Client: The target is a kinase from Sporolactobacillaceae, possibly just one domain of it. What site does the minibinder face?

Target sequence: MKAELKPDALVKVRSKTGEYIARLVEFRNEQSAVVETLAVLKHPTQGDLHQPNETDVPLFHERRAHAFHEKVLVNISAMSLFEGEVPDYELSLKNALIEKMKPLEERDDLWAKKSYEHLNTLYKEYFK

Starting binder: GFRLYYYFYFFEEDGERYARAYIYLYDEDGIQLDEDTLFMKESNLDAAIDYIEEIEKFYYELLQ

The predicted pose of the binder on its target:
Amino acid sequence: MKAELKPDALVKVRSKTGEYIARLVEFRNEQSAVVETLAVLKHPTQGDLHQPNETDVPLFHERRAHAFHEKVLVNISAMSLFEGEVPDYELSLKNALIEKMKPLEERDDLWAKKSYEHLNTLYKEYFK
Amino acid sequence: GFRLYYYFYFFEEDGERYARAYIYLYDEDGIQLDEDTLFMKESNLDAAIDYIEEIEKFYYELLQ
């Protein structure tokens, strides 16, 4: 799998629960690489990812999607070669955010409501 | 190398004390490589400090 990862390759990468299509920029060492964000496949999950059903969690993660052309350090184990067309960034971001918000609308728990509220705030920030 | 910066912003809302921790990672050239934001009650500040220490260790090992 990693045998064909090289600079300028298109990769699918998971970072902090988000998933992206990116360009491999450079390797930093045997474990990590810098990638440049081209599209959003899955928007990051908000809140505590290990305790999604807990109502009283100590830390709530507020996570933005990586911006277009943003460079991010990732584990090489979290990336794979991407085959296909790279979608338009803005459309991909909007679709990814909407897909993250949909299932949260159907839940009544505190986590879902808090997560939905923050994602709605991000929507307004992304698409003023 | 890398540099890890973090900042706490404390505030009060509806009679309760809260904090946000903003966490940033930069490379030697000052390019931002990562970021995270934590929202918490101020009483949970020790959990945020522990988390920051864990991610500092994580990045140190990752970038060796």

Consultant: A surface of strands and loops that mixes charged and hydrophobic side chains. The binder's third strand runs along the target's loop from Pro58 to Arg63, and its helix ends near the target's Leu73. All structures and binding effects here are computed predictions, not experimental measurements. Each trial makes a substitution in the parent sequence, meaning the best binder so far.

Client: What does D34E do in the third strand?

Consultant: Computed binding goes up. Glutamate keeps aspartate's salt bridge to the target's Lys16 and also packs against it, probably thanks to its extra methylene. Binder Asp29 gains a salt bridge to target Arg28. Glu34 joins the parent sequence.

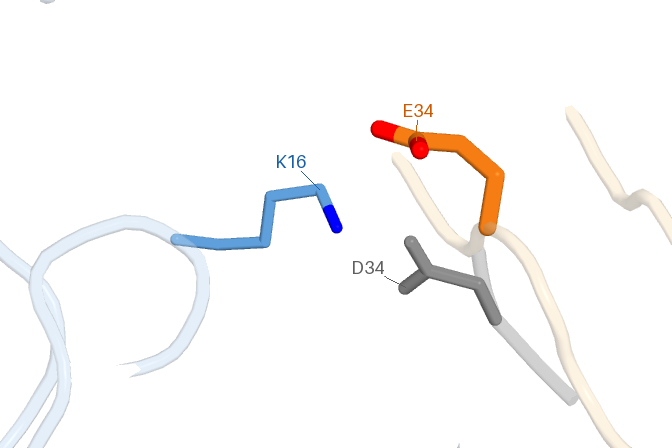
D34E beside target Lys16, with the old side chain gray, the new one orange and target residues blue. In every panel, a dashed line is a polar contact in that particular model; the description keeps to bonds found in a majority of the models.

Client: And the same exchange nearby, D36E?

Consultant: Predicted affinity decreases sharply. Binder Asp36 hydrogen bonds to target His61, forms a salt bridge with target Arg63 and rests against both. Glutamate retains only the hydrogen bond, suggesting that the same charge fits poorly on a longer side chain.

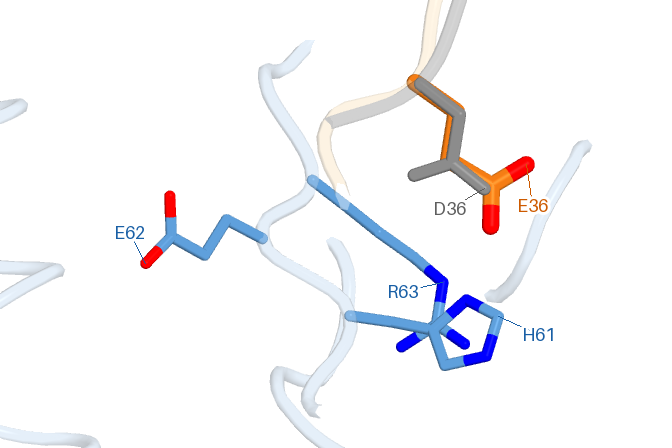
D36E with target His61, Glu62 and Arg63.

Client: What about D36Q?

Consultant: Computed binding goes far down. Glutamine, longer and uncharged, merely grazes the target's His61 and loses its Arg63 altogether. The binder keeps Asp36.

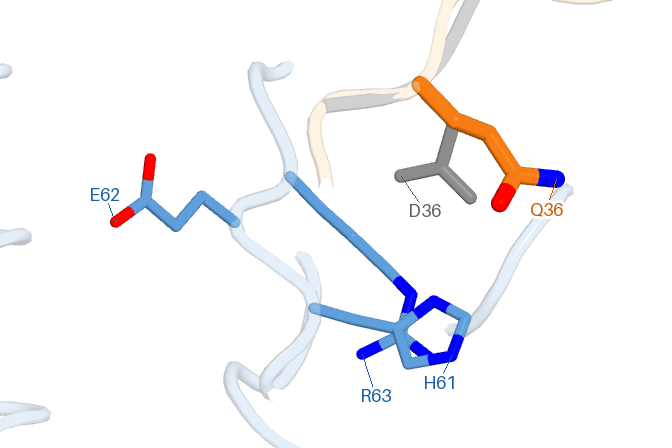
D36Q with target His61, Glu62 and Arg63.

Client: How does A47D fare in the helix?

Consultant: Predicted affinity decreases. Alanine touches the target's Leu59, and aspartate reaches its Pro58 as well. Placing a charge against these nonpolar residues probably costs more than the added contact returns.

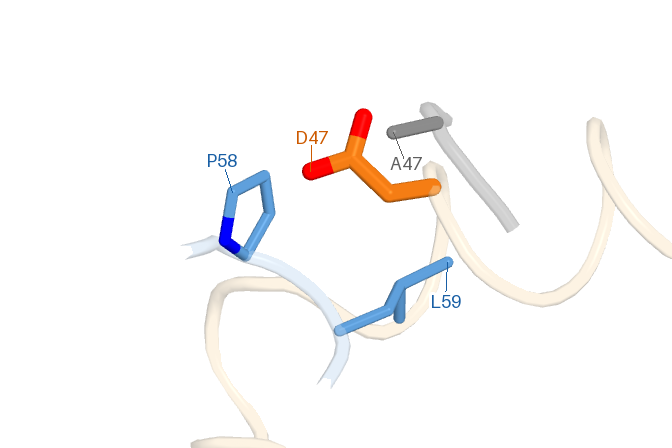
A47D near target Pro58 and Leu59.

Client: And L38F, back in the third strand?

Consultant: Computed binding goes down steeply. Phenylalanine contacts the target's Leu59 and His61 just as leucine does, but binder Phe39 loses its packing with target Glu62, and binder Ala47 with target Leu59. The bulkier ring may displace its neighbors.

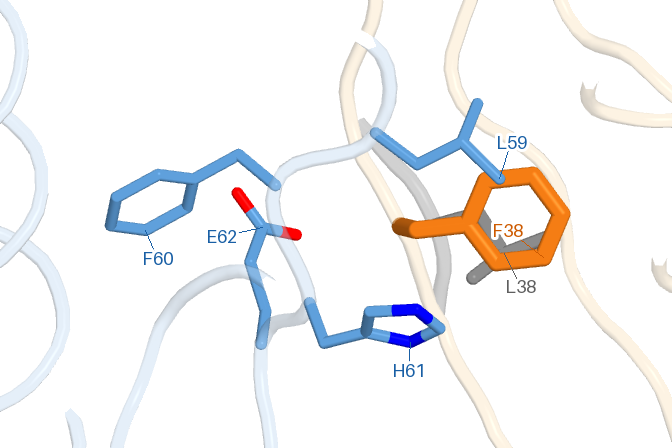
L38F with target Leu59, Phe60, His61 and Glu62.

Client: What happens with Q32L, earlier in that strand?

Consultant: Predicted affinity increases. Glutamine's hydrogen bond to target Glu70 gives way to leucine packing against target Glu70 and Val72, while the backbone hydrogen bonds to target Lys71 and Leu73 persist. Binder Leu63 also gains contact with target Leu73. Nonpolar cover seems to suit this strand pairing, and Leu32 is carried forward with Glu34.

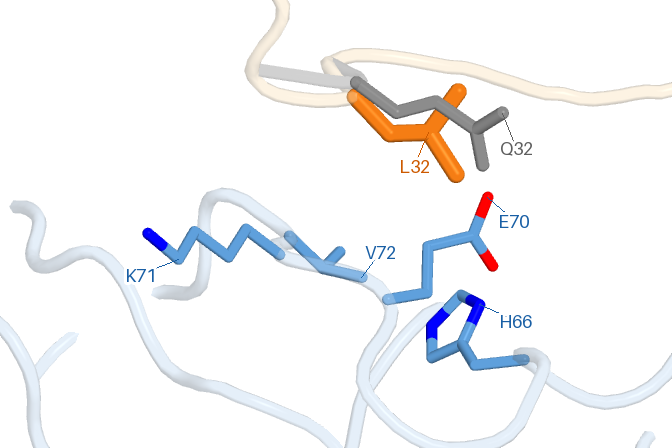
Q32L with target His66, Glu70, Lys71 and Val72.

Client: What if E34D now restores the aspartate?

Consultant: Computed binding goes down a long way. The salt bridge to target Lys16 survives, but the packing against it disappears, as do its hydrogen bonds with binder Tyr59 and the backbone of binder Leu33. Binder Leu32 also leaves target Glu70. Glutamate's reach may help organize this cluster.

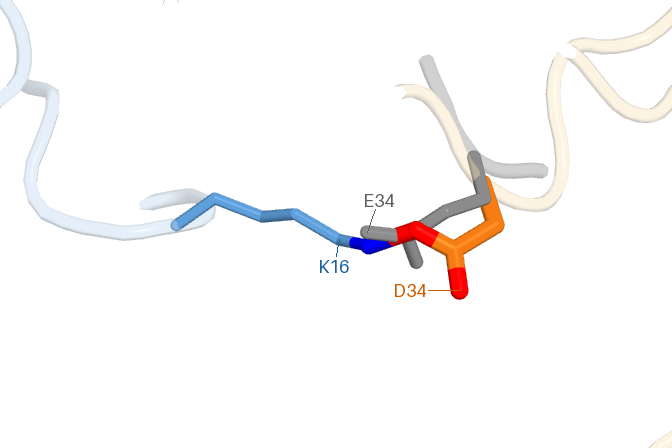
E34D beside target Lys16.

Client: And L63A, at the end of the helix?

Consultant: Predicted affinity decreases greatly. Leucine lies against the target's Leu73, whereas alanine, presumably too short, makes no lasting contact. Binder Leu33, Glu34 and Tyr59 also lose contacts with target Lys16.

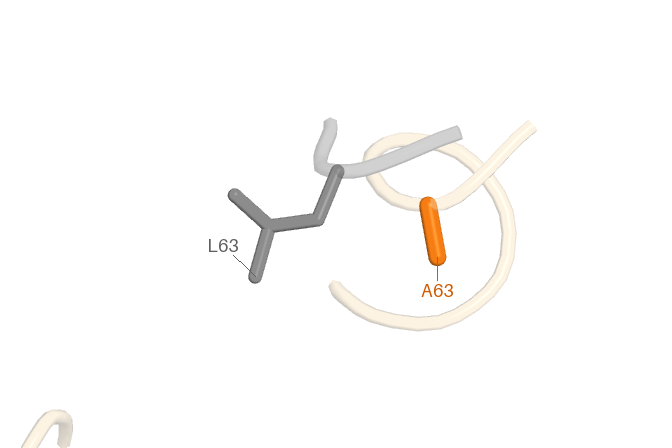
L63A, with the old binder overlaid on the new pose and no target residue near enough to draw.

Client: How about L62V next door?

Consultant: Computed binding goes down heavily. Leucine touches target Gln31, and its backbone hydrogen bonds to target Asn29. Valine holds neither, and the same contacts with target Lys16 fall away. Its shorter, beta-branched side chain may suit the helix end poorly.

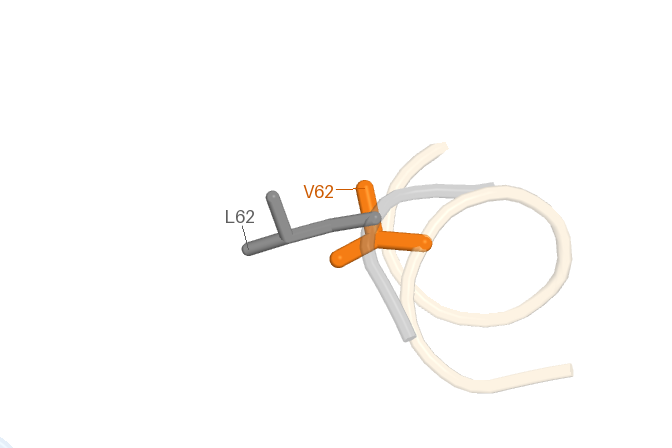
L62V, with the old binder superimposed on the new pose and no target residue within drawing range.

Client: What does M40Q do in the third strand?

Consultant: Predicted affinity decreases. Both side chains meet the target's Leu59, but a polar amide is probably a poorer partner for it. Binder Phe39 also trades packing with target Phe60 for target His118, and some contacts with target Lys16 go.

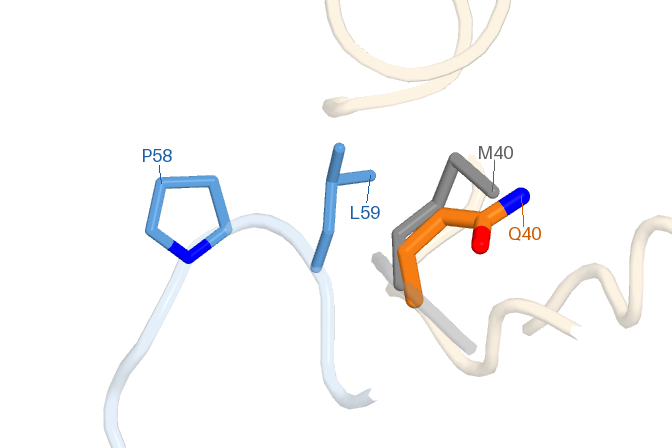
M40Q near target Pro58 and Leu59.

Client: And the neighboring substitution F39L?

Consultant: Computed binding is essentially unchanged. Leucine keeps the backbone hydrogen bond to target Phe60 but gives up the ring's packing against target Phe60, Glu62 and Lys114. That packing appears dispensable, though the parent sequence retains Phe39.

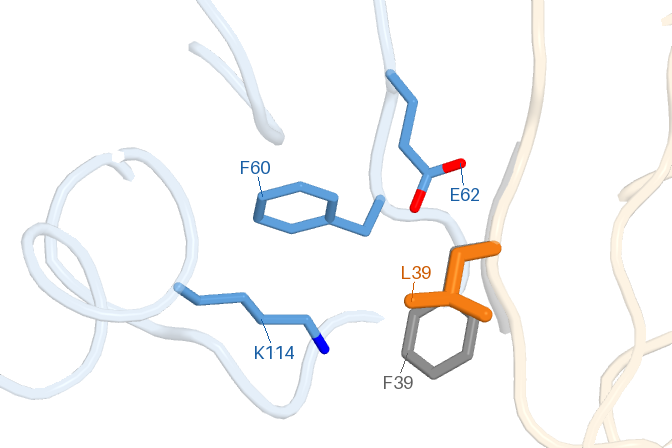
F39L with target Phe60, Glu62 and Lys114.

Client: How does D36E fare now that the binder has Leu32?

Consultant: Again predicted affinity decreases sharply. Glutamate keeps the hydrogen bond to target His61 but loses aspartate's packing there, and other binder contacts with target Lys16 and Leu59 lapse. This parent sequence already lacks the salt bridge to target Arg63, so excess length is the likelier common cause.

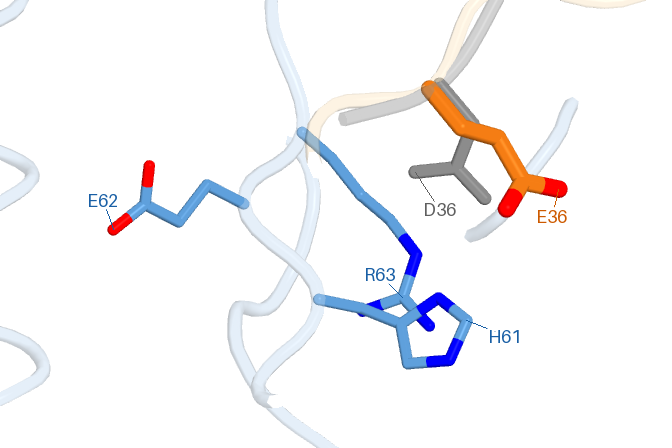
D36E shown with target His61, Glu62 and Arg63.

Client: What about F39T?

Consultant: Computed binding goes down. Threonine preserves the backbone bond to target Phe60 and adds a hydrogen bond to target Glu62, while the ring's packing and binder Leu33's bond to target Lys16 vanish. Since leucine sheds that packing harmlessly, threonine's polarity or smaller size may be responsible.

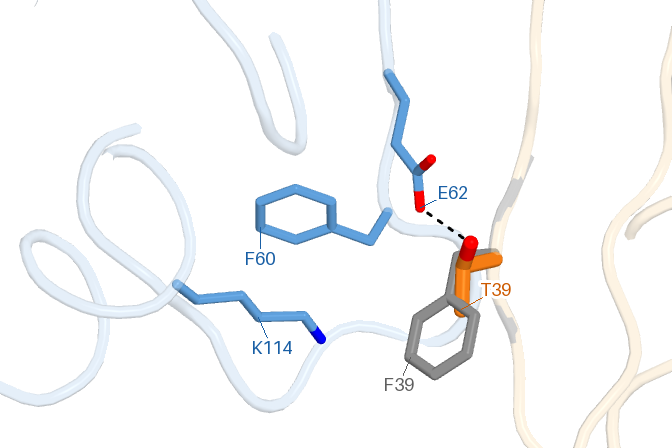
F39T with target Phe60, Glu62 and Lys114.

Client: And the trial of E34K?

Consultant: It brings a large decrease in predicted affinity. The salt bridge to target Lys16 is replaced by positive charges side by side, which likely repel. Binder Leu33 and Tyr59 lose their bonds to that target lysine, and binder Ile31 parts from target Leu73.

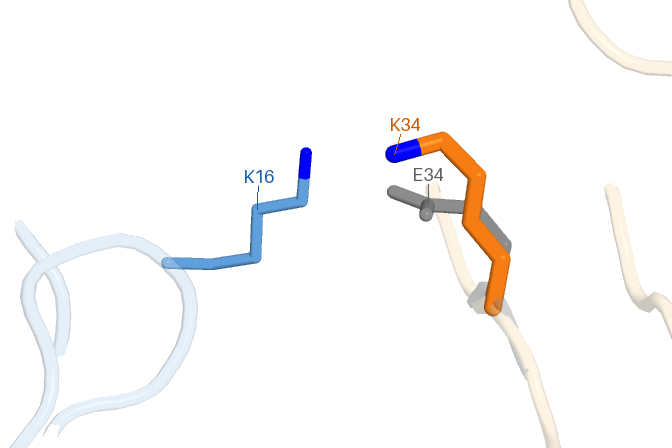
E34K beside target Lys16.

Client: What does N44D do in the loop before the helix?

Consultant: Computed binding goes down. Both residues sit against target Pro58, so the local contact doesn't explain it. A charge may be unwelcome beside proline, and some contacts with target Lys16 and Leu73 are lost farther away.

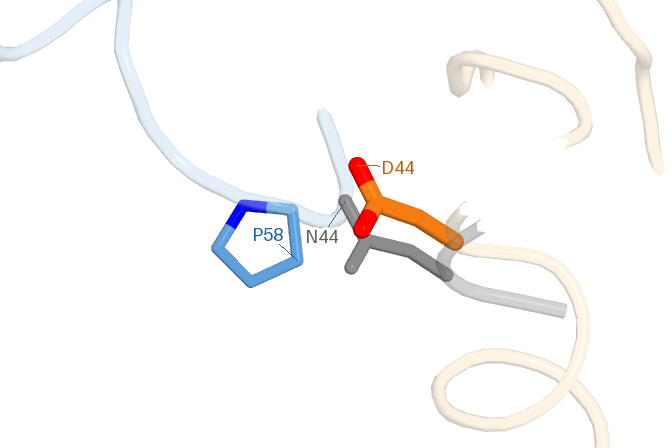
N44D next to target Pro58.

Client: And D29E, in the loop before the third strand?

Consultant: Predicted affinity stays about level. Either acid forms a salt bridge with target Arg28. Glutamate also approaches the like-charged target Glu26, without evident net cost. The parent sequence keeps Asp29.

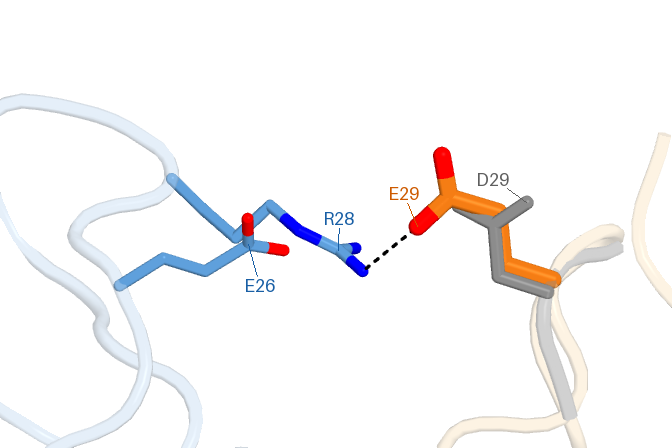
D29E with target Glu26 and Arg28.

Client: What comes of E35Y in the third strand?

Consultant: Computed binding goes down. Glutamate sits near the like-charged target Glu70, whereas tyrosine hydrogen bonds to and packs against target Arg64. That looks favorable, so these contacts leave the result unexplained, although binder Leu33 does lose its bond to target Lys16.

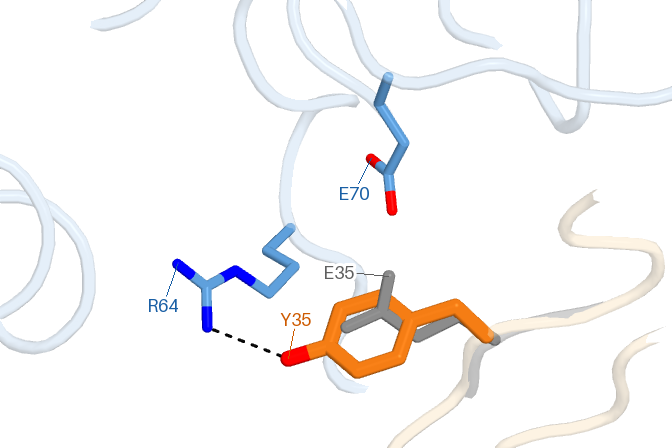
E35Y with target Arg64 and Glu70.

Client: Which design is best overall?

Consultant: The one carrying D34E and Q32L. Its predicted affinity is far above that of the start, and its interface is modelled with confidence.

Final binder: GFRLYYYFYFFEEDGERYARAYIYLYDEDGILLEEDTLFMKESNLDAAIDYIEEIEKFYYELLQ

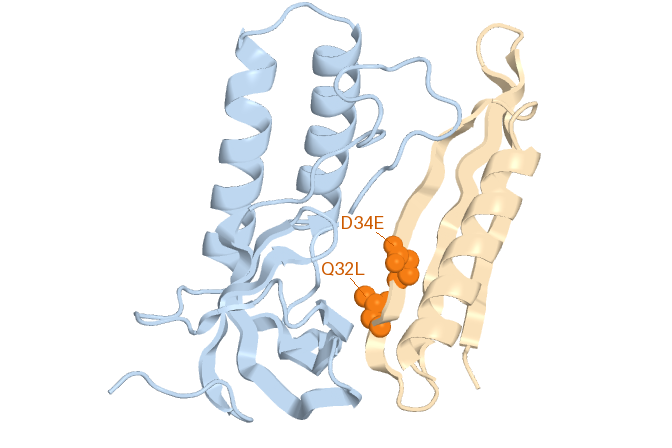
The final complex, with the target pale blue, the binder pale orange and side chains that differ from the start as orange spheres.

Client: So what does this target want from a binder?

Consultant: The predictions favor a strand whose backbone pairs with the target's Lys71 and Leu73 at one end and its Phe60 and Glu62 at the other. Along it, acid length matters: glutamate at binder position 34 for target Lys16, but aspartate at 36 for target His61.

They also favor hydrophobic side chains of fitting size on the binder: leucine at 32, 38, 62 and 63, methionine at 40, alanine at 47, and phenylalanine or leucine at 39. Position 29 accepts either acid.

They disfavor a positive charge at 34, longer side chains at 36, aromatic replacements at 35 or 38, smaller residues at 62 or 63, and added polarity or charge at 39, 40, 44 and 47, which face the target's nonpolar stretch from Pro58 to Phe60.